# Single and paired replacements in a nanobody against an RNA polymerase sigma subunit

The target is a bacterial RNA polymerase sigma subunit, or possibly one domain of it. Sigma subunits direct the polymerase to promoters.

Target sequence: MRAEEDRQLIEQARQGEVEAFMMLAKEYEHQIFELTYHLTANREDAADLTQETFLHAFRAIKGFRGNSSFRTWLHRIAVNLSLNFLKKRRSQNSHFEDVDRLEEEGREKELETVRKMPSPEDSSLSQEFRTNLEKVIEELPPAYRATFSLVVLEEMSHQEAARIMGCSEKTVSWRMHEIRKRLKKKLQPFLA

The starting binder is a 118-residue nanobody: EVQLVESGGGLVQAGGSLRLSCAASGSDYDVRDMRWYRQAPGKQRELVASIDWIDIPKYVDSVKGRFTISRDNAENTLYLQMNSLKPEDTAVYYCWDRPGLRTPATYWGQGTQVTVSS

In silico complex, binder last:
Amino acid sequence: MRAEEDRQLIEQARQGEVEAFMMLAKEYEHQIFELTYHLTANREDAADLTQETFLHAFRAIKGFRGNSSFRTWLHRIAVNLSLNFLKKRRSQNSHFEDVDRLEEEGREKELETVRKMPSPEDSSLSQEFRTNLEKVIEELPPAYRATFSLVVLEEMSHQEAARIMGCSEKTVSWRMHEIRKRLKKKLQPFLA
Amino acid sequence: EVQLVESGGGLVQAGGSLRLSCAASGSDYDVRDMRWYRQAPGKQRELVASIDWIDIPKYVDSVKGRFTISRDNAENTLYLQMNSLKPEDTAVYYCWDRPGLRTPATYWGQGTQVTVSS
């Protein structure tokens, strides 16, 4: 039912029907926002990147031929925009350092509307675990952070994540191996 | 949807070792918690060891230092290395799997018998 409705909206949007595209955007907006938020750790940057994602998708949808799912295609746009943004943010001078305070505050407000990081089922330290998990993920290189978001938070297969990231499945698997190793070292003290 | 097949059980003398395996099929999620449980005759099924999605193991006190839980994420296989076995470790050992966060579904294997003779 929903998959068939999406197919019809996608075809209408490809034909230039703005209202059909707006309905698709509304359907996927929250998912894209969660992805960009986890990548940037900043509410305002995530909102901007989400908007840019849909602007780019609107301009590009006439060329969408269905070689991949619409979800995969849209995530690829979002990841590419986010990674380019993060590269620019790192190459610029220290004025981006002040944004880190706003990102921390925005992250706290976003907890109610964004899927929380996974935690051990019966941990009495679940909130502390999640806070430290977020810190470790923020320290990862952008490509590793994007891989984590797709595989862990979106629960995508390594094949789908590889298509989105533009890399091999082996690269996705290697990144996840390295991520788990780092998480184990950093988070094991918070698990009694 | 997920199938769990345990193997590696058997009869062993006290002080011996066994390695249990549990092959999981039908899922390739990376956010997966897995556990070993055991049930002795006339007793309730009890947790033995667990390993969470970042590969941090936990053990009940009675098996700490003797049992090691591990997982091969590429093969979706859970292991339990059991050393210094005691007669009280005699039980049917069960694999348990929670393959993802989006669904509360959990799965059990059929069990494998471990018998430790004195």

The site is mostly helical. It includes the hydrophobic target residues F129, L133, F148, V151, V152, M176, L183, L187 and L191, the charged R180 and K184, and the loop residues P118 and E155. Numbering runs sequentially along each chain and follows no antibody scheme.

All structures and binding effects here are computational predictions, with no experimental measurement behind them. Each step makes one or two replacements in the baseline, the best design so far, and is compared with it.

## Step 1: R to L at position 98

The first replacement is R to L at position 98, a CDR3 residue with no steady target contact. The result is a large predicted loss, and the baseline stands. The variant cannot be placed confidently on the target. The contacts do not explain this, though the arginine may support the loop or supply useful charge.

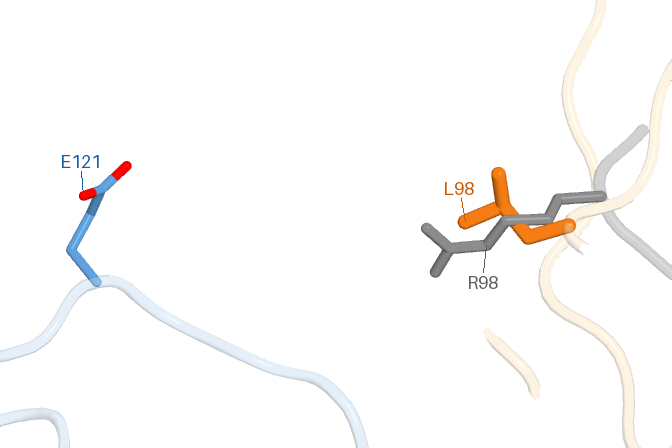
R to L at binder position 98 near target E121, with the old side chain gray, the new one orange and target residues blue, as in all close-ups. In every panel, a dashed line is a polar contact in that particular model; the text counts only contacts that most of the models share.

## Step 2: R to L at position 35, I to P at position 54

R to L at position 35 alters a CDR1 residue without lasting contacts, while I to P at position 54 alters a CDR2 residue resting against target F129, L183 and L187. The pair is expected to reduce affinity sharply and is dropped. No reliable pose emerges. Proline could both shrink the hydrophobic contact and distort the loop, but either replacement may be responsible.

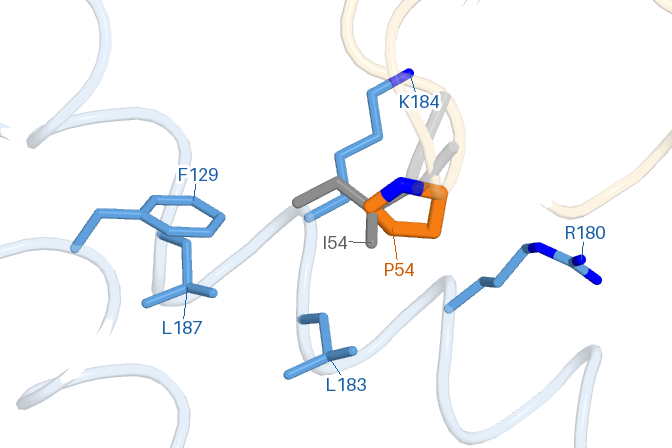
I to P at position 54, with the variant laid onto the earlier pose beside target F129, L183 and L187.

## Step 3: P to L at position 99

P to L at position 99 changes a CDR3 residue that does not consistently reach the target. A predicted gain follows, and this variant becomes the baseline. L99 makes no steady contact either. Elsewhere, binder Y29 now touches target V151 and hydrogen-bonds to its backbone, and binder I56 meets target K184. The benefit seems indirect, perhaps because removing proline lets the loops settle differently.

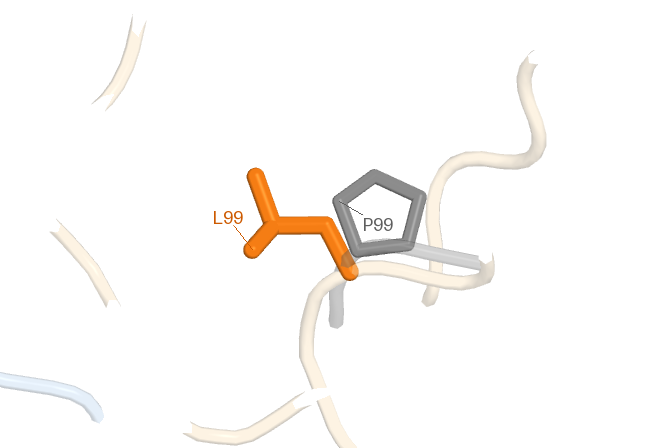
P to L at position 99, with no target residue close enough to be drawn.

## Step 4: Y to F at position 29, R to K at position 98

Y to F at position 29 changes a CDR1 residue that hydrogen-bonds to the target's V151 backbone and touches V151, E155 and M156. It comes with R to K at position 98, where the arginine now forms a salt bridge with target E121. Together they give a predicted loss and are set aside. K98 keeps the bridge, whereas F29 touches only E155. The missing hydroxyl or lysine's different geometry could be the cause.

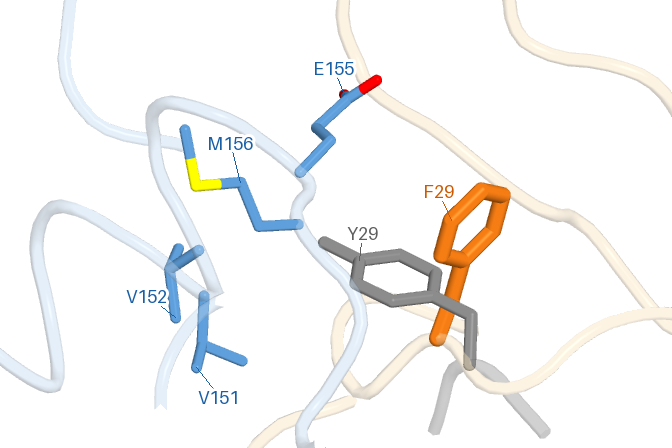
Y to F at position 29 beside target V151, V152, E155 and M156.

## Step 5: W to R at position 96, R to Q at position 98

In CDR3, W to R at position 96, which lacks a stable target contact, accompanies R to Q at position 98, the partner of target E121. Predicted affinity falls steeply, so the baseline is kept. The model finds no convincing arrangement. Glutamine cannot form a salt bridge, and the tryptophan may brace the nanobody itself; the two effects cannot be separated.

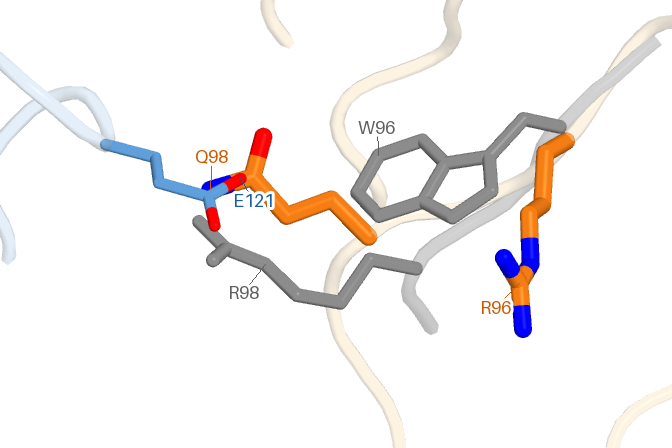
R to Q at position 98 and W to R at position 96, with the variant laid onto the earlier pose near target E121.

## Step 6: Y to V at position 29, W to V at position 53

Y to V at position 29 changes the neighbor of target V151, E155 and M156. W to V at position 53 changes a CDR2 residue lying against target L133, F148, V152 and L183, with its backbone hydrogen-bonded to R180. This combination brings a large predicted loss and is discarded. Its placement is uncertain. Valine probably cannot fill the space the tryptophan occupies, although position 29 may also contribute.

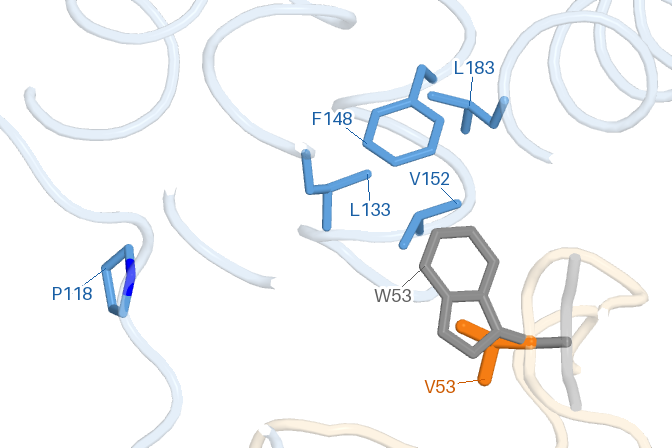
W to V at position 53 among target P118, L133, F148, V152 and L183.

## Step 7: G to S at position 100, L to E at position 101

G to S at position 100 affects a CDR3 residue that only grazes target E155. L to E at position 101 affects one that contacts target P118 and hydrogen-bonds to E155 through its backbone. The replacements are expected to reduce affinity greatly, and neither is kept. No dependable complex is obtained. A glutamate near E155 could be repelled, and serine could restrict a turn that needs glycine.

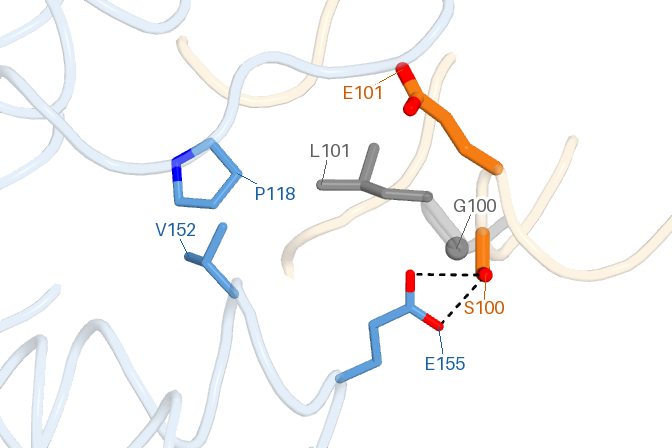
L to E at position 101 and G to S at position 100 near target P118, V152 and E155.

## Step 8: Y to L at position 29

Y to L at position 29 is made alone, again at the residue touching target V151, E155 and M156. Predicted affinity is essentially unchanged, and the baseline remains. L29 touches only E155, while binder D30 picks up V151. The tyrosine's ring and hydrogen bond thus appear dispensable, which casts suspicion on the accompanying replacements in steps 4 and 6.

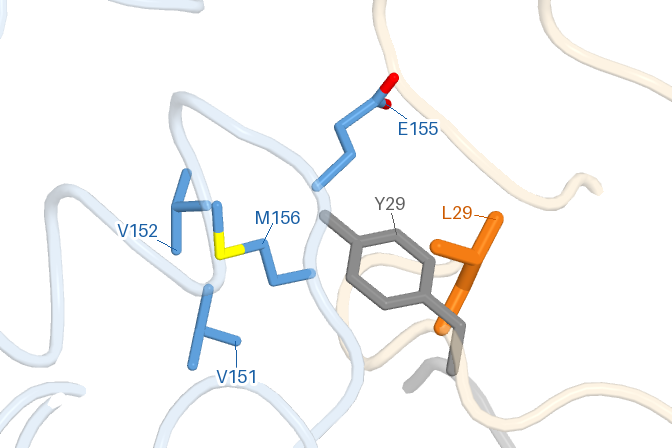
Y to L at position 29 beside target V151, V152, E155 and M156.

## Step 9: D to W at position 55, I to Q at position 56

In CDR2, D to W at position 55 changes a residue whose backbone hydrogen-bonds to target K184. I to Q at position 56 changes one lying along target K184, Q188 and L191. The predicted loss is large, and the pair is rejected. W55 meets R180 but lacks the hydrogen bond, and Q56 retains only L191. Binder I54 also loses target L187, and binder Y29 loses V151. Added bulk, lost negative charge or a more polar position 56 may be unseating the loop.

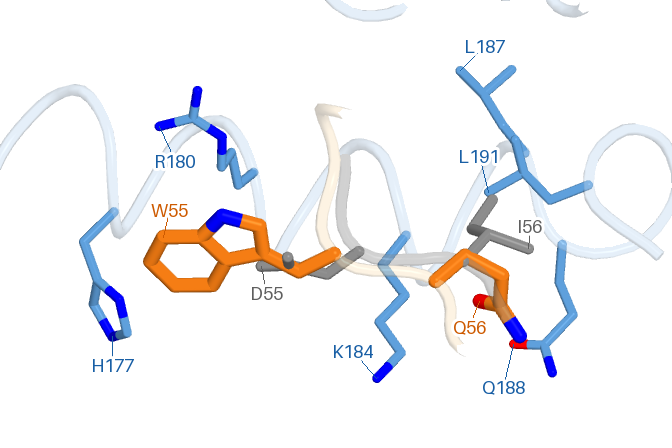
I to Q at position 56 and D to W at position 55 beside target R180, K184, Q188 and L191.

## Step 10: T to Q at position 103

T to Q at position 103 concerns a CDR3 residue in marginal contact with target E155. No appreciable change in affinity is predicted, so threonine stays. Q103 has no steady partner. Binder Y29 loses target V151 and M156, while binder D30 gains V151 and M176 and binder V31 gains P118. These shifts may offset each other.

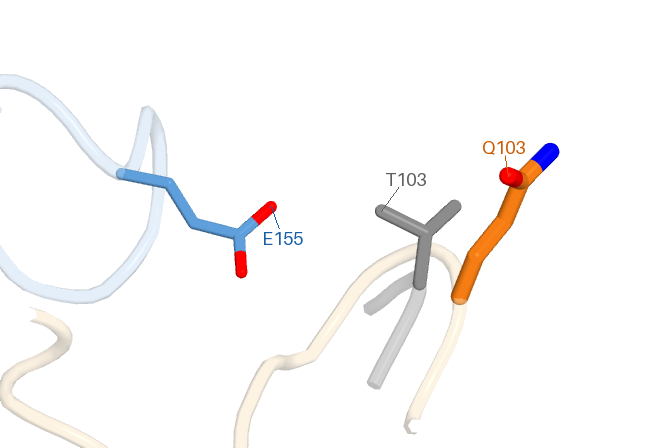
T to Q at position 103 near target E155.

## Step 11: Y to S at position 29, D to W at position 30

Y to S at position 29 changes the CDR1 contact with target V151, E155 and M156. D to W at position 30 changes a residue that hydrogen-bonds to target H158 and holds R180 by a salt bridge and a backbone hydrogen bond. The pair is expected to enhance affinity and is carried into the new baseline.

S29 makes no lasting contact, but W30 lies against target F148, V151, V152, M176 and R180. Binder W53 gives up F148 and V152 and reaches target F129, binder V31 loses V152, and binder D55 now touches R180. Covering this hydrophobic patch plausibly outweighs the lost polar bonds, although the serine's share is not isolated.

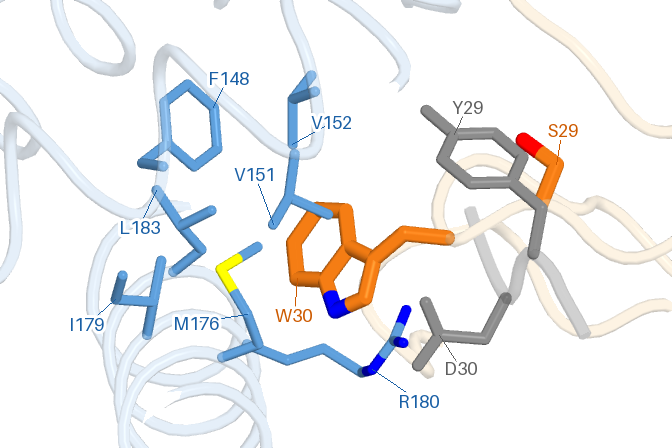
D to W at position 30 and Y to S at position 29, with target F148, V151, V152, M176 and R180.

## Step 12: W to F at position 53, G to Y at position 100

W to F at position 53 changes the residue now contacting target P118, F129, L133, L183 and R180. G to Y at position 100 changes the one brushing target E155. A large predicted loss leaves the baseline in place. The variant has no trustworthy pose. The smaller ring may underfill its site, or tyrosine may crowd CDR3.

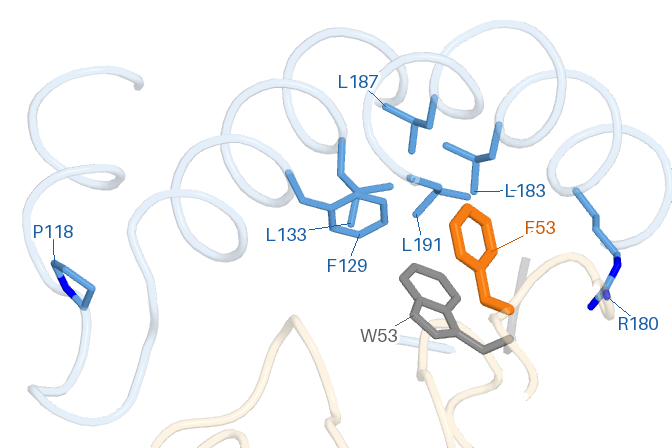
W to F at position 53 among target P118, F129, L133, R180 and L183.

## Step 13: W to G at position 30

W to G at position 30 removes the side chain covering target F148, V151, V152, M176 and R180. This is expected to reduce affinity severely, and tryptophan is retained. G30 makes only a backbone hydrogen bond to R180. Binder D28 gains target S157 and H158, and binder W53 shifts from F129 back to F148, apparently without compensating. This single replacement supports an important role for the W30 side chain.

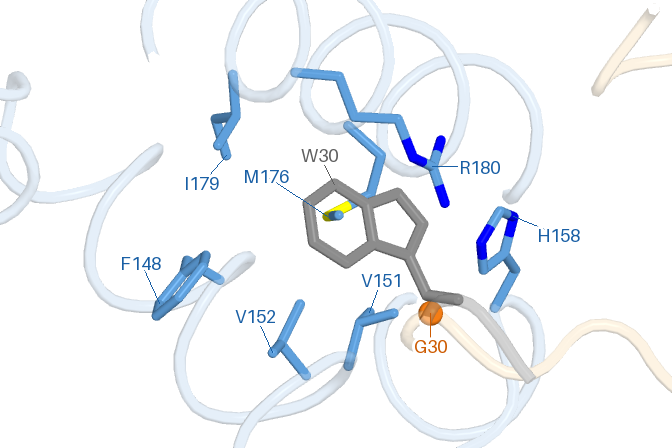
W to G at position 30 beside target F148, V151, V152, M176 and R180.

## Step 14: G to E at position 100

G to E at position 100 adds a charged side chain where glycine just skims target E155. The outcome is a predicted loss, so glycine stays. E100 touches target P118, and binder K58 hydrogen-bonds to the target's A192 backbone. However, binder L101 loses its hydrogen bond to E155, and binder R102 loses one to the target's L153 backbone. A side chain here probably disturbs the loop, which would also fit steps 7 and 12.

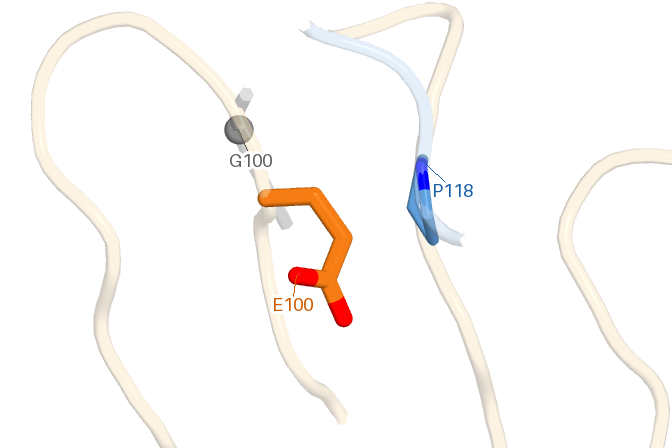
G to E at position 100 near target P118, with the old binder laid onto the new pose.

## Step 15: R to H at position 102

R to H at position 102 changes a CDR3 residue that touches target E155 and hydrogen-bonds to the L153 backbone. The predicted effect is neutral, and the baseline is unchanged. H102 preserves both interactions and adds a hydrogen bond to target R115. Hydrogen bonding may matter more here than a full positive charge.

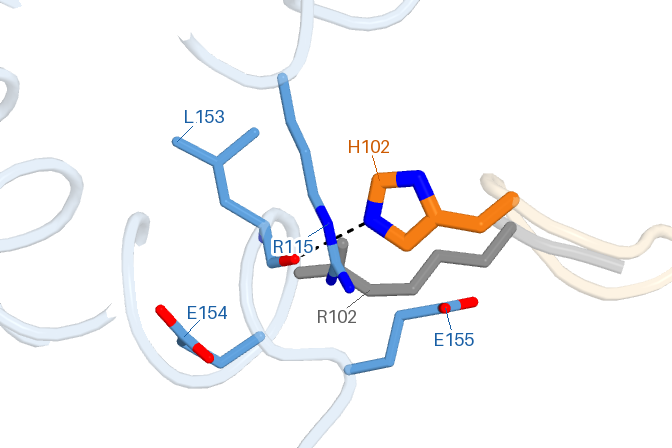
R to H at position 102 beside target R115, L153, E154 and E155.

## Step 16: I to A at position 54

I to A at position 54 shortens the side chain that meets target F129, L183 and L187. Affinity is predicted to drop sharply, and the replacement is not adopted. The binder can no longer be positioned with confidence. Alanine probably leaves this hydrophobic surface uncovered, suggesting that losing I54 could alone account for step 2.

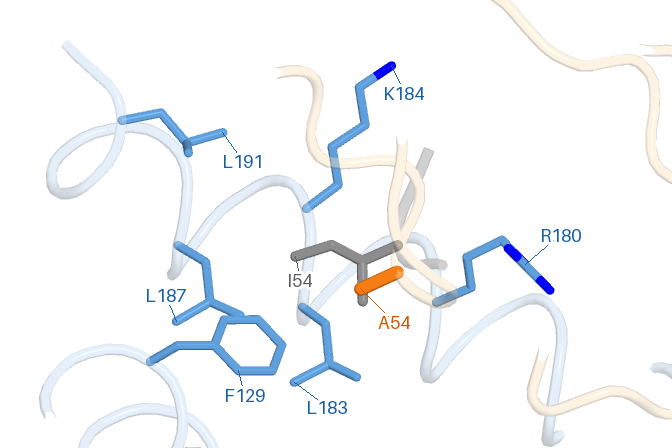
I to A at position 54 beside target F129, L183 and L187.

## Step 17: R to F at position 102

R to F at position 102 returns to the partner of target L153 and E155. It yields a predicted loss, and arginine remains. F102 touches only target R115, while binder W53 trades target F129 for P120. Unlike arginine and histidine, phenylalanine has no side-chain hydrogen-bond donor for the L153 backbone, which likely explains the difference.

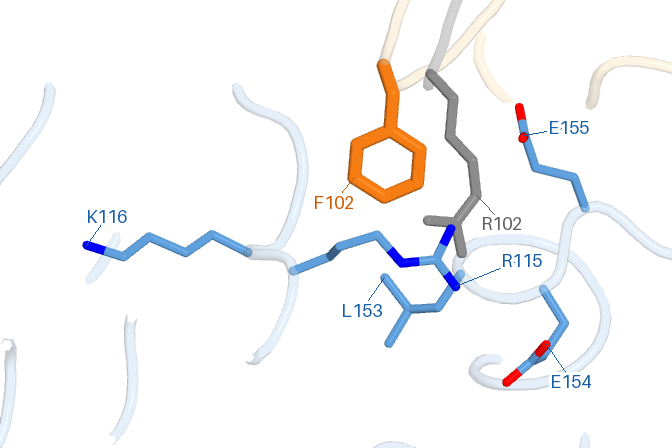
R to F at position 102 beside target R115, L153, E154 and E155.

## Step 18: V to L at position 31, R to P at position 102

V to L at position 31 enlarges a CDR1 residue touching target P118, and R to P at position 102 changes the contact with target L153 and E155. The pair is expected to reduce affinity and is not kept. L31 contacts target M117 and V152 instead, and P102 has no steady partner. The lost hydrogen bond to L153 is a plausible cause, but the leucine's effect is unresolved.

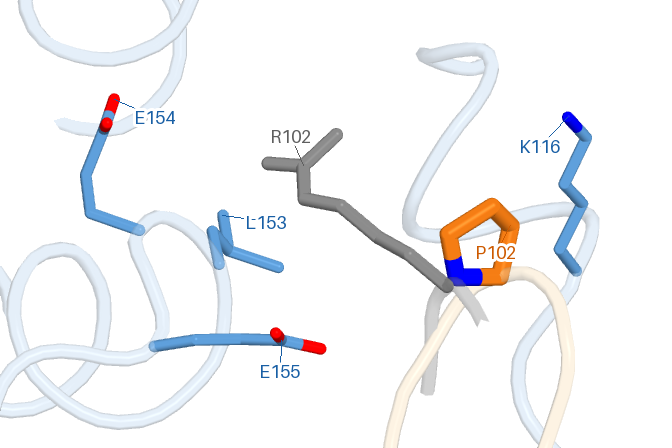
R to P at position 102 near target K116, L153, E154 and E155.

## The final design

The best design is that of step 11, carrying Y to S at position 29, D to W at position 30 and P to L at position 99. It shows a large predicted gain over the start, with moderate confidence in the modelled interface.

Final sequence: EVQLVESGGGLVQAGGSLRLSCAASGSDSWVRDMRWYRQAPGKQRELVASIDWIDIPKYVDSVKGRFTISRDNAENTLYLQMNSLKPEDTAVYYCWDRLGLRTPATYWGQGTQVTVSS

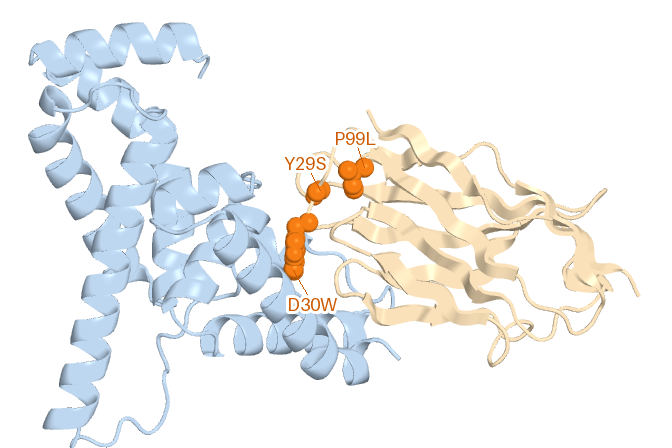
The final complex, with the target pale blue, the binder pale orange and the side chains that differ from the start as orange spheres.

## What the target wants from a binder

The predictions favor large hydrophobic side chains in CDR1 and CDR2. Binder W30 covers target F148, V151, V152 and M176, while binder W53 and I54 share the surface formed by target F129, L133, L183 and L187. Binder I56 extends the contact to target Q188 and L191. The backbones of binder W53 and D55 add hydrogen bonds to target R180 and K184. The evidence is most direct for positions 30 and 54, since 53, 55 and 56 change only in paired replacements.

In CDR3, the predictions favor arginine at 98, leucine over proline at 99, glycine at 100, and a hydrogen-bond donor such as arginine or histidine at 102 for the target's L153 backbone. Binder L101 contributes a backbone hydrogen bond to target E155. Positions 29 and 103 appear more tolerant. The changes to avoid are shrinking the hydrophobic anchors, removing the positive charge at 98, adding a side chain at 100 and placing a nonpolar residue at 102.